Editing a minibinder against a type I restriction enzyme domain

The target is a type I restriction enzyme R protein N-terminal domain-containing protein from Nitrospirota.

Target sequence: MDEYLSHIGLTQVQRRVVDFLISHKGYSNEDIEVNREFKIDLLDASFNARADIALKIEGKIFCIIKCVMNSLESWERHSIAFGRVVESYQIPYAIITDSENARVLDVVEGKLISEGLDSIPSRTDARKFINEKAFSPYSKEKAEREKRILYAFDAIGCSTNLD

Starting binder: SEEERRKKMAKLLDEIEKIGLKVVKKKGLDEKEFKERYEEVRKEIEENNVDKKLELVFLLKKFGKYDRGALEEMFDLLRKVFRYF

Structure prediction before any mutation:
């Protein structure tokens, strides 16, 4: 990552995506968190997982976004595991994007819903969604496995910063 | 199908090992140690042992730290392996 981009707190991809969400999808700054961290406790360890962007409606996170420079598809399992375990409920949407393309995922079903930046839910769509669904927690029996998958992805990210 | 999943995962794991061996050979590292440890971890991953995913990451870091481009390539492939869990 370019030191200049680190210094201003956002990568170029993150900045472009935030700008897109505001200008084309109806979100405001109060709907958007960047670099939101979650502490994840395993039975024998803990780590912090970071959402590059988290989208909220009425204070409730309904979508997490991973901003990448590489294969979008390779990050799908990470984003599904992330959405399943980082809150007390399953975050229903996960998005992986490089600011030119996007893959929109259903976290609960573990499936790709749609592709393209234009398929990112608008604020209006998100408001309808949150009013129509109860956000259920992920299975406690299966959560440890999802957390360990997420941990393995996190360990890869740390390794790419080797000296 | 389960058989197709195993074949696709095995192909990715073969590709990762090939890249790792190239680094090991180029840098004069212990080829026997790499092959033995890789096979040990690979067996557990193919048996769906989630804990061994982390051990594979550390194994690849240990031998791949000498060639960052190769390490990055191996990790992109490893992320694709993780899709099968």
């Amino acid at each position: 990552m370019d030191e200049y981009l680190s210094h201003i707190g956002l990568t170029q991809v993150q900045r472009r995506v935030v700008d897109f969400l505001i200008s084309h999808k109806g979100y405001s700054n109060e709907d958007i968190e960047v670099n939101r961290e979650f502490k994840i406790d395993l039975l024998d360890a803990s780590f912090n997982a970071r959402a590059d962007i988290a989208l909220k409606i009425e204070g409730k996170i309904f979508c997490i976004i991973k901003c990448v420079m590489n294969s979008l598809e390779s990050w799908e399992r990470h984003s599904i595991a992330f959405g399943r375990v980082v809150e007390s409920y399953q975050i229903p949407y996960a998005i992986i994007t490089d600011s030119e393309n996007a893959r929109v995922l259903d976290v609960v079903e573990g499936k790709l819903i749609s592709e393209g930046l234009d398929s990112i839910p608008s604020r209006t769509d998100a408001r309808k969604f949150i009013n129509e669904k109860a956000f259920s927690p992920y299975s406690k029996e299966k959560a440890e496995r999802e957390k360990r998958i997420l941990y393995a992805f996190d360990a890869i990210g740390c390794s790419t910063n080797l000296d | 199908s389960e058989e197709e999943r195993r074949k696709k995962m095995a192909k990715l794991l073969d590709e990762i090992e090939k890249i790792g061996l190239k680094v090991v050979k180029k840098k004069g590292l212990d080829e026997k140690e790499f092959k033995e440890r890789y096979e040990e971890v690979r067996k557990e991953i193919e048996e769906n042992n989630v804990d061994k995913k982390l051990e594979l990451v550390f194994l690849l870091k240990k031998f791949g730290k000498y060639d960052r481009g190769a390490l990055e390539e191996m990790f992109d492939l490893l992320r694709k392996v993780f899709r099968y869990f």

All structures and effects on binding described here are computed, not measured.

The first variant changes the binder's Arg68 to Lys, Leu78 to Asn and Lys80 to Arg. On the target, Arg68 hydrogen-bonds to the Thr160 backbone, Leu78 rests against Ile156, and Lys80 grazes Ser74. With these edits in place, predicted binding is stronger, and the variant becomes the template. Lys68 and Asn78 touch little, but Arg80 hydrogen-bonds to the target's Ser71 and forms a salt bridge with Glu73. Arginine's broad, charged tip suits such a polar patch and may explain the gain.

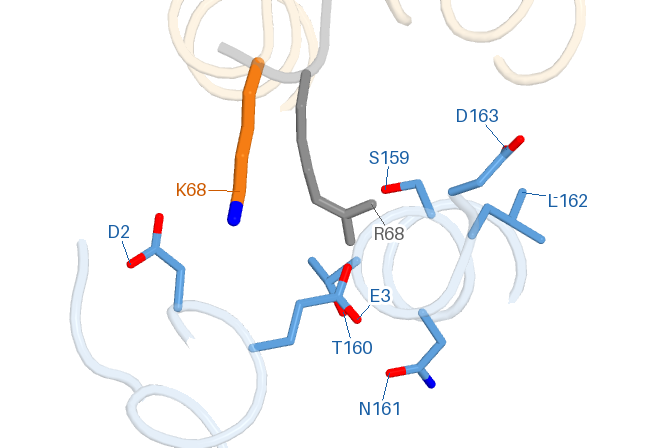
Arg68 to Lys near the target's Glu3 and Thr160, with the old side chain gray, the new one orange and target residues blue. These views use one predicted model apiece and draw its polar contacts as dashes; some don't hold up in repeat predictions, and the text doesn't count them.

Next come Val57 to Ile, Lys61 to Ala and Arg83 to Lys. Val57 touches the target's Ala155 and Ile156, Lys61 hydrogen-bonds to the Ala155 backbone, and Arg83 pairs with Glu73 and Glu76. Once these are introduced, the design is predicted to be a weaker binder, so the template stays. Ile57 adds the target's Ala152, but Ala61 cannot make the hydrogen bond and Lys83 loses the salt bridges. Those polar losses probably outweigh the extra packing.

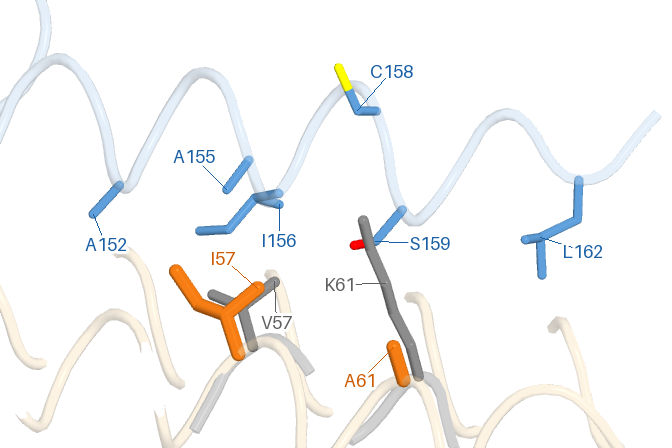
Val57 to Ile and Lys61 to Ala, with the target's Ala152, Ala155, Ile156 and Ser159.

Another variant takes Asn78 to Leu and Phe82 to Met. Asn78 only brushes the target's Ile156, while Phe82 lies against Arg77, Ile149, Ala152 and Phe153. Following these edits, modelled binding is reduced, and both are dropped. Leu78 regains Ile156, Met82 keeps only Ile149 and Phe153, and the binder's Arg80 loses its salt bridge. Either edit could be responsible.

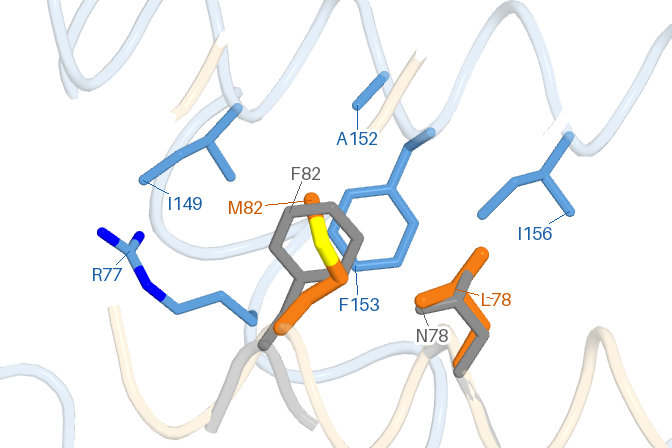
Phe82 to Met and Asn78 to Leu, with the target's Ile149, Phe153 and Ile156.

The binder is then altered by Arg80 to His, Phe82 to Val and Phe85 to Glu. Arg80 engages the target's Ser71, Glu73 and Ser74, Phe82 covers the patch around Phe153, and Phe85 leans on Arg145. The predicted grip is greatly loosened, and the template is kept. No reliable bound arrangement emerges, so there are no new contacts to read. Histidine may lack arginine's reach and charge, and both other edits remove nonpolar surface.

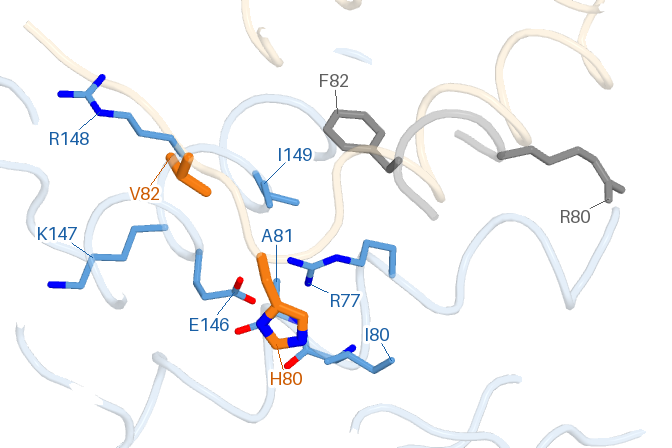
Phe82 to Val and Arg80 to His, laid onto the template's pose near the target's Arg77 and Ile149.

Val50 to Asn and Lys61 to Leu come next. Val50 sits against the target's Arg145, Arg148 and Ile149, and Lys61 bonds to the Ala155 backbone. With this pair in place, computed binding is far weaker, and neither is kept. The binder cannot be placed with confidence. Plausibly the chemistry is mismatched at both sites, with a polar amide at a packing position and a hydrocarbon replacing a hydrogen-bond donor.

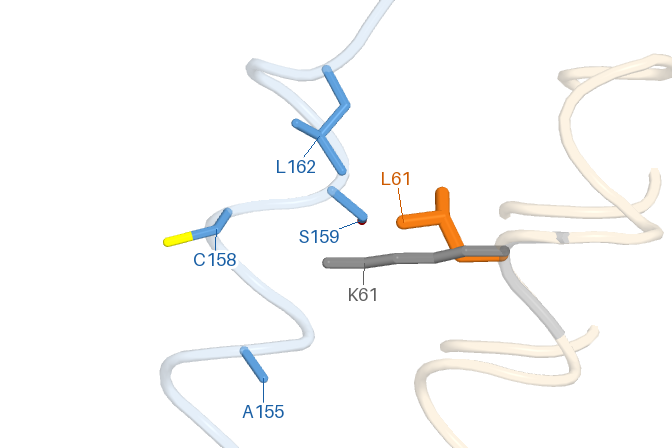
Lys61 to Leu, laid onto the template's pose beside the target's Ala155 and Ser159.

The following variant has Lys68 to Tyr, Arg80 to Tyr and Arg83 to Glu. Lys68 has no steady partner, while both arginines pair with the target's Glu73, and Arg83 also with Glu76. Once these are introduced, the design is expected to be a much weaker binder and is set aside. Its position on the target is uncertain. Removing positive charges and adding a negative one opposite the target's glutamates is a likely cause.

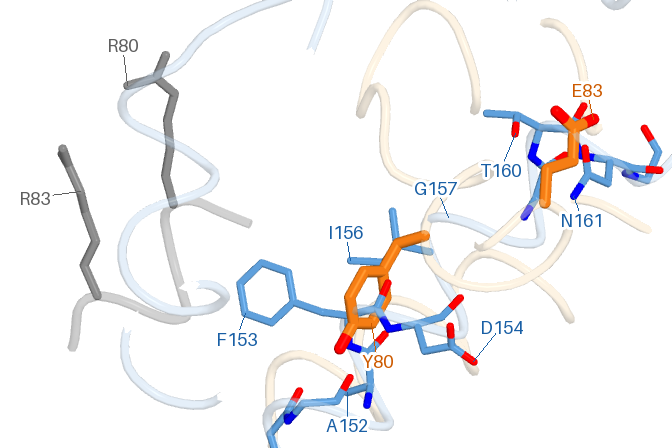
Arg80 to Tyr and Arg83 to Glu, laid onto the template's pose near the target's Phe153 and Ile156.

Now Asn48 goes to Gly, Lys53 to Leu and Gly64 to Gln. Asn48, in a loop, hydrogen-bonds to the target's Arg145, Lys53 skims Ala152, and Gly64 has no lasting contact. Following these edits, predicted binding is greatly enhanced, and this becomes the template. Gly48 and Gln64 hold nothing steadily and Leu53 only brushes the target's Ile149 and Ala152, so direct contacts explain little. Removing a positive charge near the target's Arg145 may help, as may replacing a helical glycine with helix-friendly glutamine.

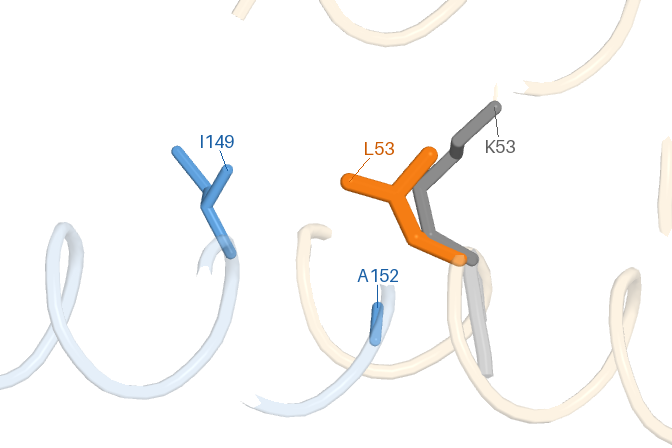
Lys53 to Leu, with the target's Ile149 and Ala152.

The new template is altered by Phe75 to Met, Arg83 to Tyr and Phe85 to Ser. Phe75 touches the target's Ile156, Arg83 here just grazes Arg77, and Phe85 lies on Arg145, hydrogen-bonding to it through the backbone. The modelled grip is greatly loosened, and the edits are discarded. Met75 keeps Ile156 and Tyr83 settles on Arg77, but Ser85 hardly reaches the target. Losing the ring at position 85 is one plausible cause.

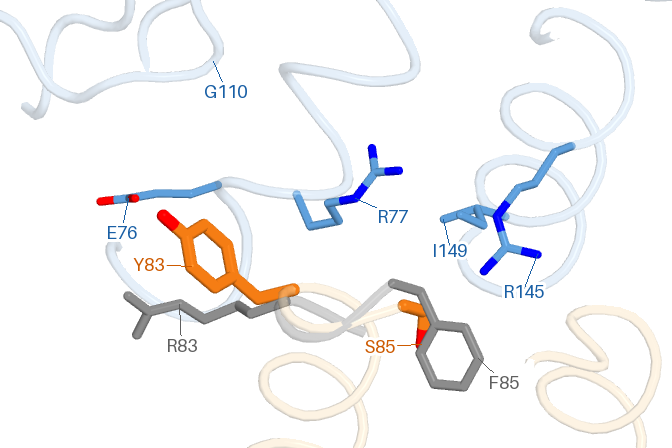
Phe85 to Ser and Arg83 to Tyr, with the target's Glu76, Arg77 and Arg145.

Next are Phe58 to Tyr, Arg80 to Ile and Phe85 to Leu. Phe58 lightly touches the target's Ala155, Arg80 bonds to Ser71, and Phe85 rests on Arg145. With these in place, expected binding is far weaker, so the template stands. No trustworthy complex emerges. Isoleucine's side chain cannot hydrogen-bond and leucine lacks a flat face to lay against arginine, either of which could matter.

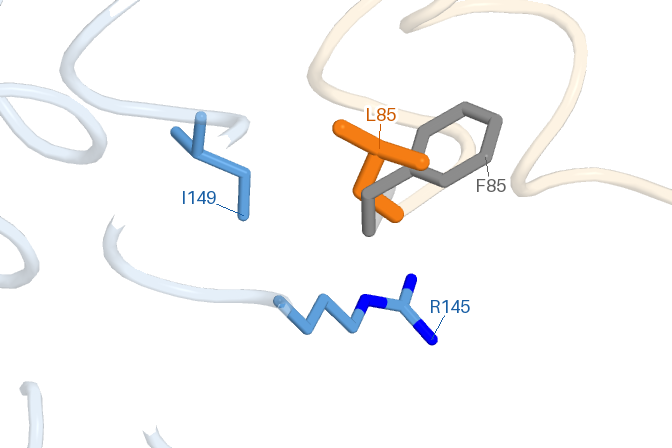
Phe85 to Leu, with the target's Arg145 and Ile149.

Another variant combines Val50 to Met, Leu53 to Ala and Phe85 to Tyr. Val50 touches the target's Arg145 and Ile149, Leu53 skims Ile149 and Ala152, and Phe85 holds Arg145. Once these are introduced, the design is predicted to be a much weaker binder and is not kept. Met50 and Tyr85 preserve the old contacts, while Ala53 loses touch. Such small changes do not explain the drop, though leucine may support the local packing more than its light contacts suggest.

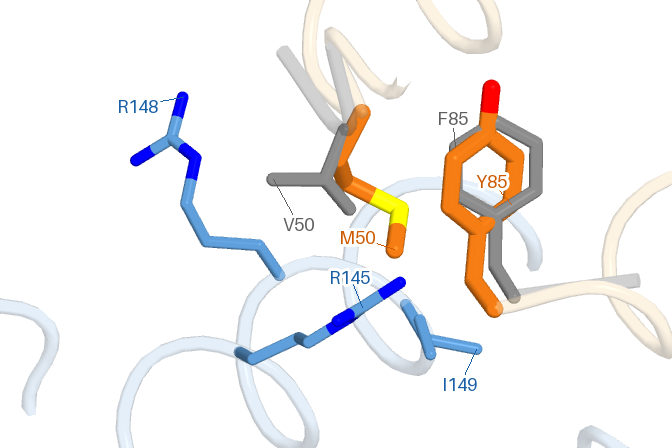
Phe85 to Tyr and Val50 to Met, with the target's Arg145, Arg148 and Ile149.

Then come Lys68 to Arg and Phe82 to Met. Lys68 has no regular partner, and Phe82 contacts the target's Arg77, Ala152, Phe153 and Ile156. Following these edits, computed binding is enhanced, and the variant becomes the template. Arg68 reaches the target's Glu3, Met82 rests on Ala152 and Phe153, and the binder's Asp76 gains a hydrogen bond to Ser71. Met82 earlier appeared in a variant predicted to be weaker, so its effect may depend on its surroundings, or Arg68 may supply the gain.

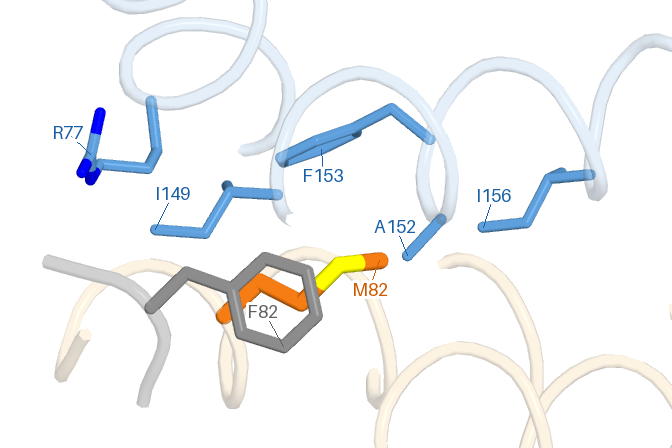
Phe82 to Met, with the target's Arg77, Ala152, Phe153 and Ile156.

This template is altered by Val50 to Trp, Leu54 to Tyr and Arg79 to Ser. Val50 meets the target's Arg145, Arg148 and Ile149, and Leu54 meets Tyr151. Arg79 hydrogen-bonds to the target's Ser74 and lies across Trp75, Phe153 and Ile156. The predicted grip is greatly loosened, and the edits are dropped. The new rings find extra neighbors, but Ser79 keeps only its packing against Ser74 and Phe153, and the binder's Lys61 loses its hydrogen bond. Added bulk may shift the binder while serine leaves a gap.

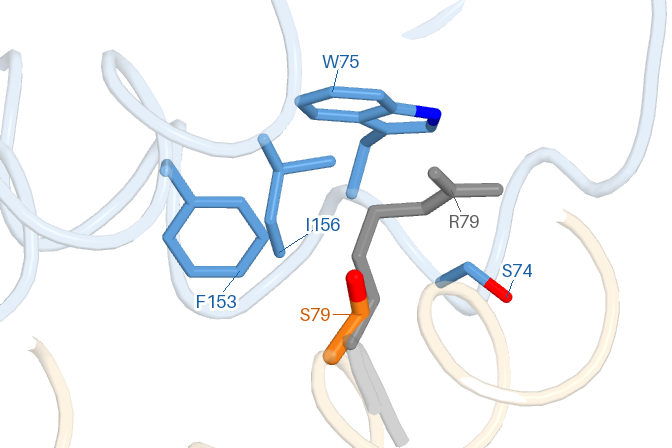
Arg79 to Ser, with the target's Ser74, Trp75, Phe153 and Ile156.

Val57 to Asn and Arg79 to Glu follow. Val57 covers the target's Ala155 and Ile156, and Arg79 spans Ser74 and the neighboring hydrophobic residues. With both in place, modelled binding is far weaker, and the template is unchanged. The binder has no dependable placement. An amide against nonpolar residues and a carboxylate against aromatic rings are both likely to be costly.

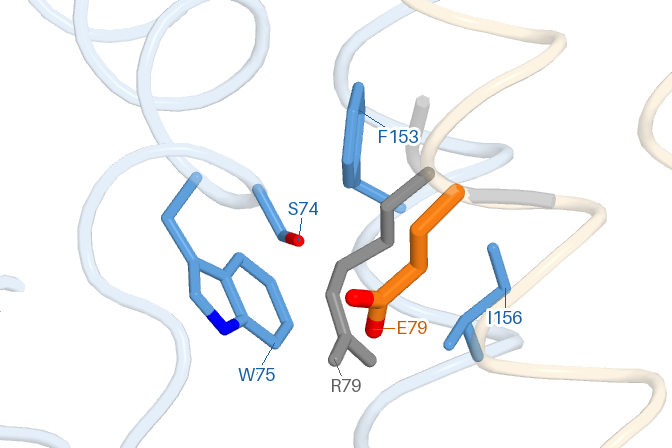
Arg79 to Glu, with the target's Ser74, Trp75, Phe153 and Ile156.

The next variant makes Phe58 to Leu, Arg68 to Lys and Arg79 to Leu. Phe58 has no steady contact, Arg68 touches the target's Glu3, and Arg79 lies between Ser74 and Ile156. Once these are introduced, the design is expected to be a much weaker binder and is set aside. Leu58 grazes the target's Ile156 and Lys68 lets go of Glu3. Leu79 still meets Trp75 and Phe153 but loses Ile156 and the Ser74 hydrogen bond, suggesting that hydrophobic character alone cannot replace arginine.

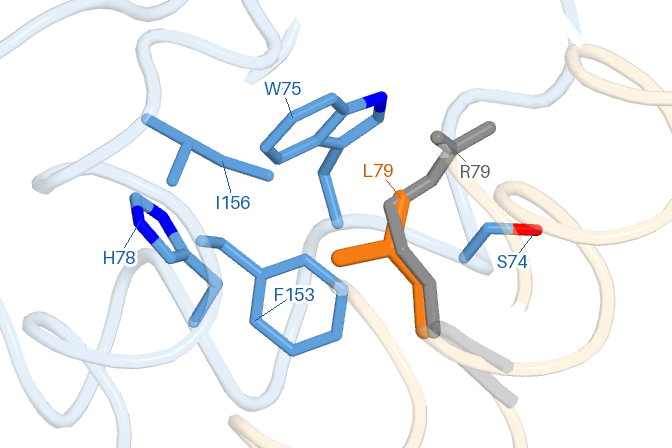
Arg79 to Leu, with the target's Ser74, Trp75, Phe153 and Ile156.

Asp51 to Gly is paired with Met82 to Leu. Asp51 forms a salt bridge with the target's Arg148, and Met82 touches Ala152 and Phe153. Following these edits, predicted binding is greatly reduced, and neither is kept. Gly51 makes no lasting contact, Leu82 trades Ala152 for Arg77, His78 and Ile149, and the binder's Lys61 again loses its hydrogen bond. The missing salt bridge is a likely contributor, and glycine may also weaken the helix.

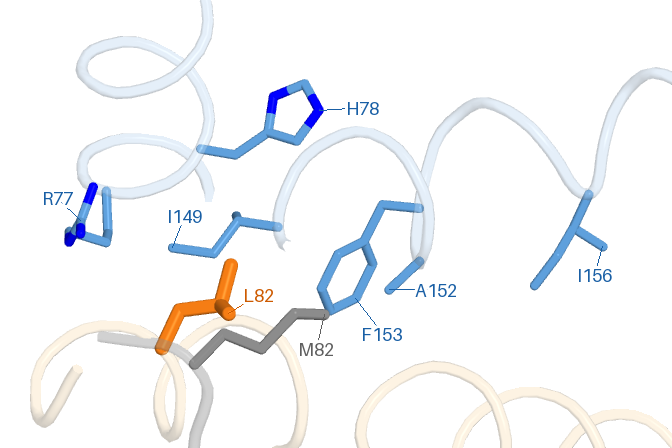
Met82 to Leu, with the target's Arg77, His78, Ile149 and Phe153.

The best design overall is the current template, predicted to bind far better than the start and with a confidently modelled interface. It carries Asn48 to Gly, Lys53 to Leu, Gly64 to Gln, Leu78 to Asn, Lys80 to Arg and Phe82 to Met, with position 68 back at Arg.

Final binder: SEEERRKKMAKLLDEIEKIGLKVVKKKGLDEKEFKERYEEVRKEIEEGNVDKLLELVFLLKKFQKYDRGALEEMFDLNRRVMRYF

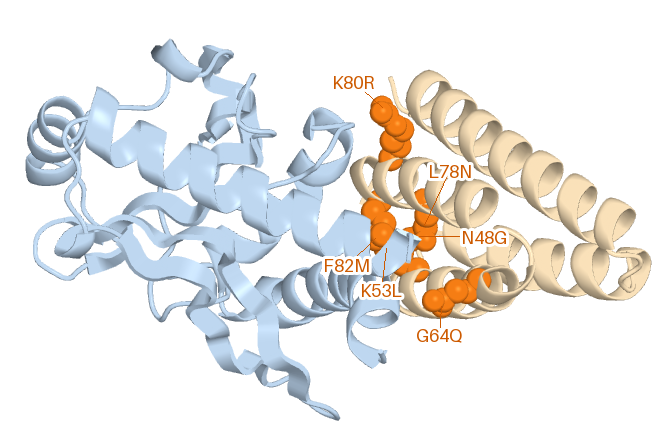
The whole final complex, with the target pale blue, the binder pale orange and side chains that differ from the start as orange spheres.

No edit was tested alone, so these lessons are inferences. The predictions favor a nonpolar center, with the binder's Val50, Leu54, Val57, Phe75 and Met82 (or Phe82) covering the target helix from Ile149 to Ile156, and Phe85 against Arg145. They especially favor the binder's Arg79, long enough to cross the target's Trp75 and Phe153 and still hydrogen-bond to Ser74.

Around that center, they favor matched polar partners: the binder's Asp51 for the target's Arg148, Lys61 for the Ala155 backbone, Asp76 for Ser71 and Ser74, Arg80 and Arg83 for Glu73 and Glu76, and Gln64 and Arg68 for Glu3. They weigh against replacing the binder's arginines at 79, 80 and 83, removing Asp51 or Lys61, putting polar residues at 50 or 57, and adding bulk at 50 or 54 simply to touch more of the target.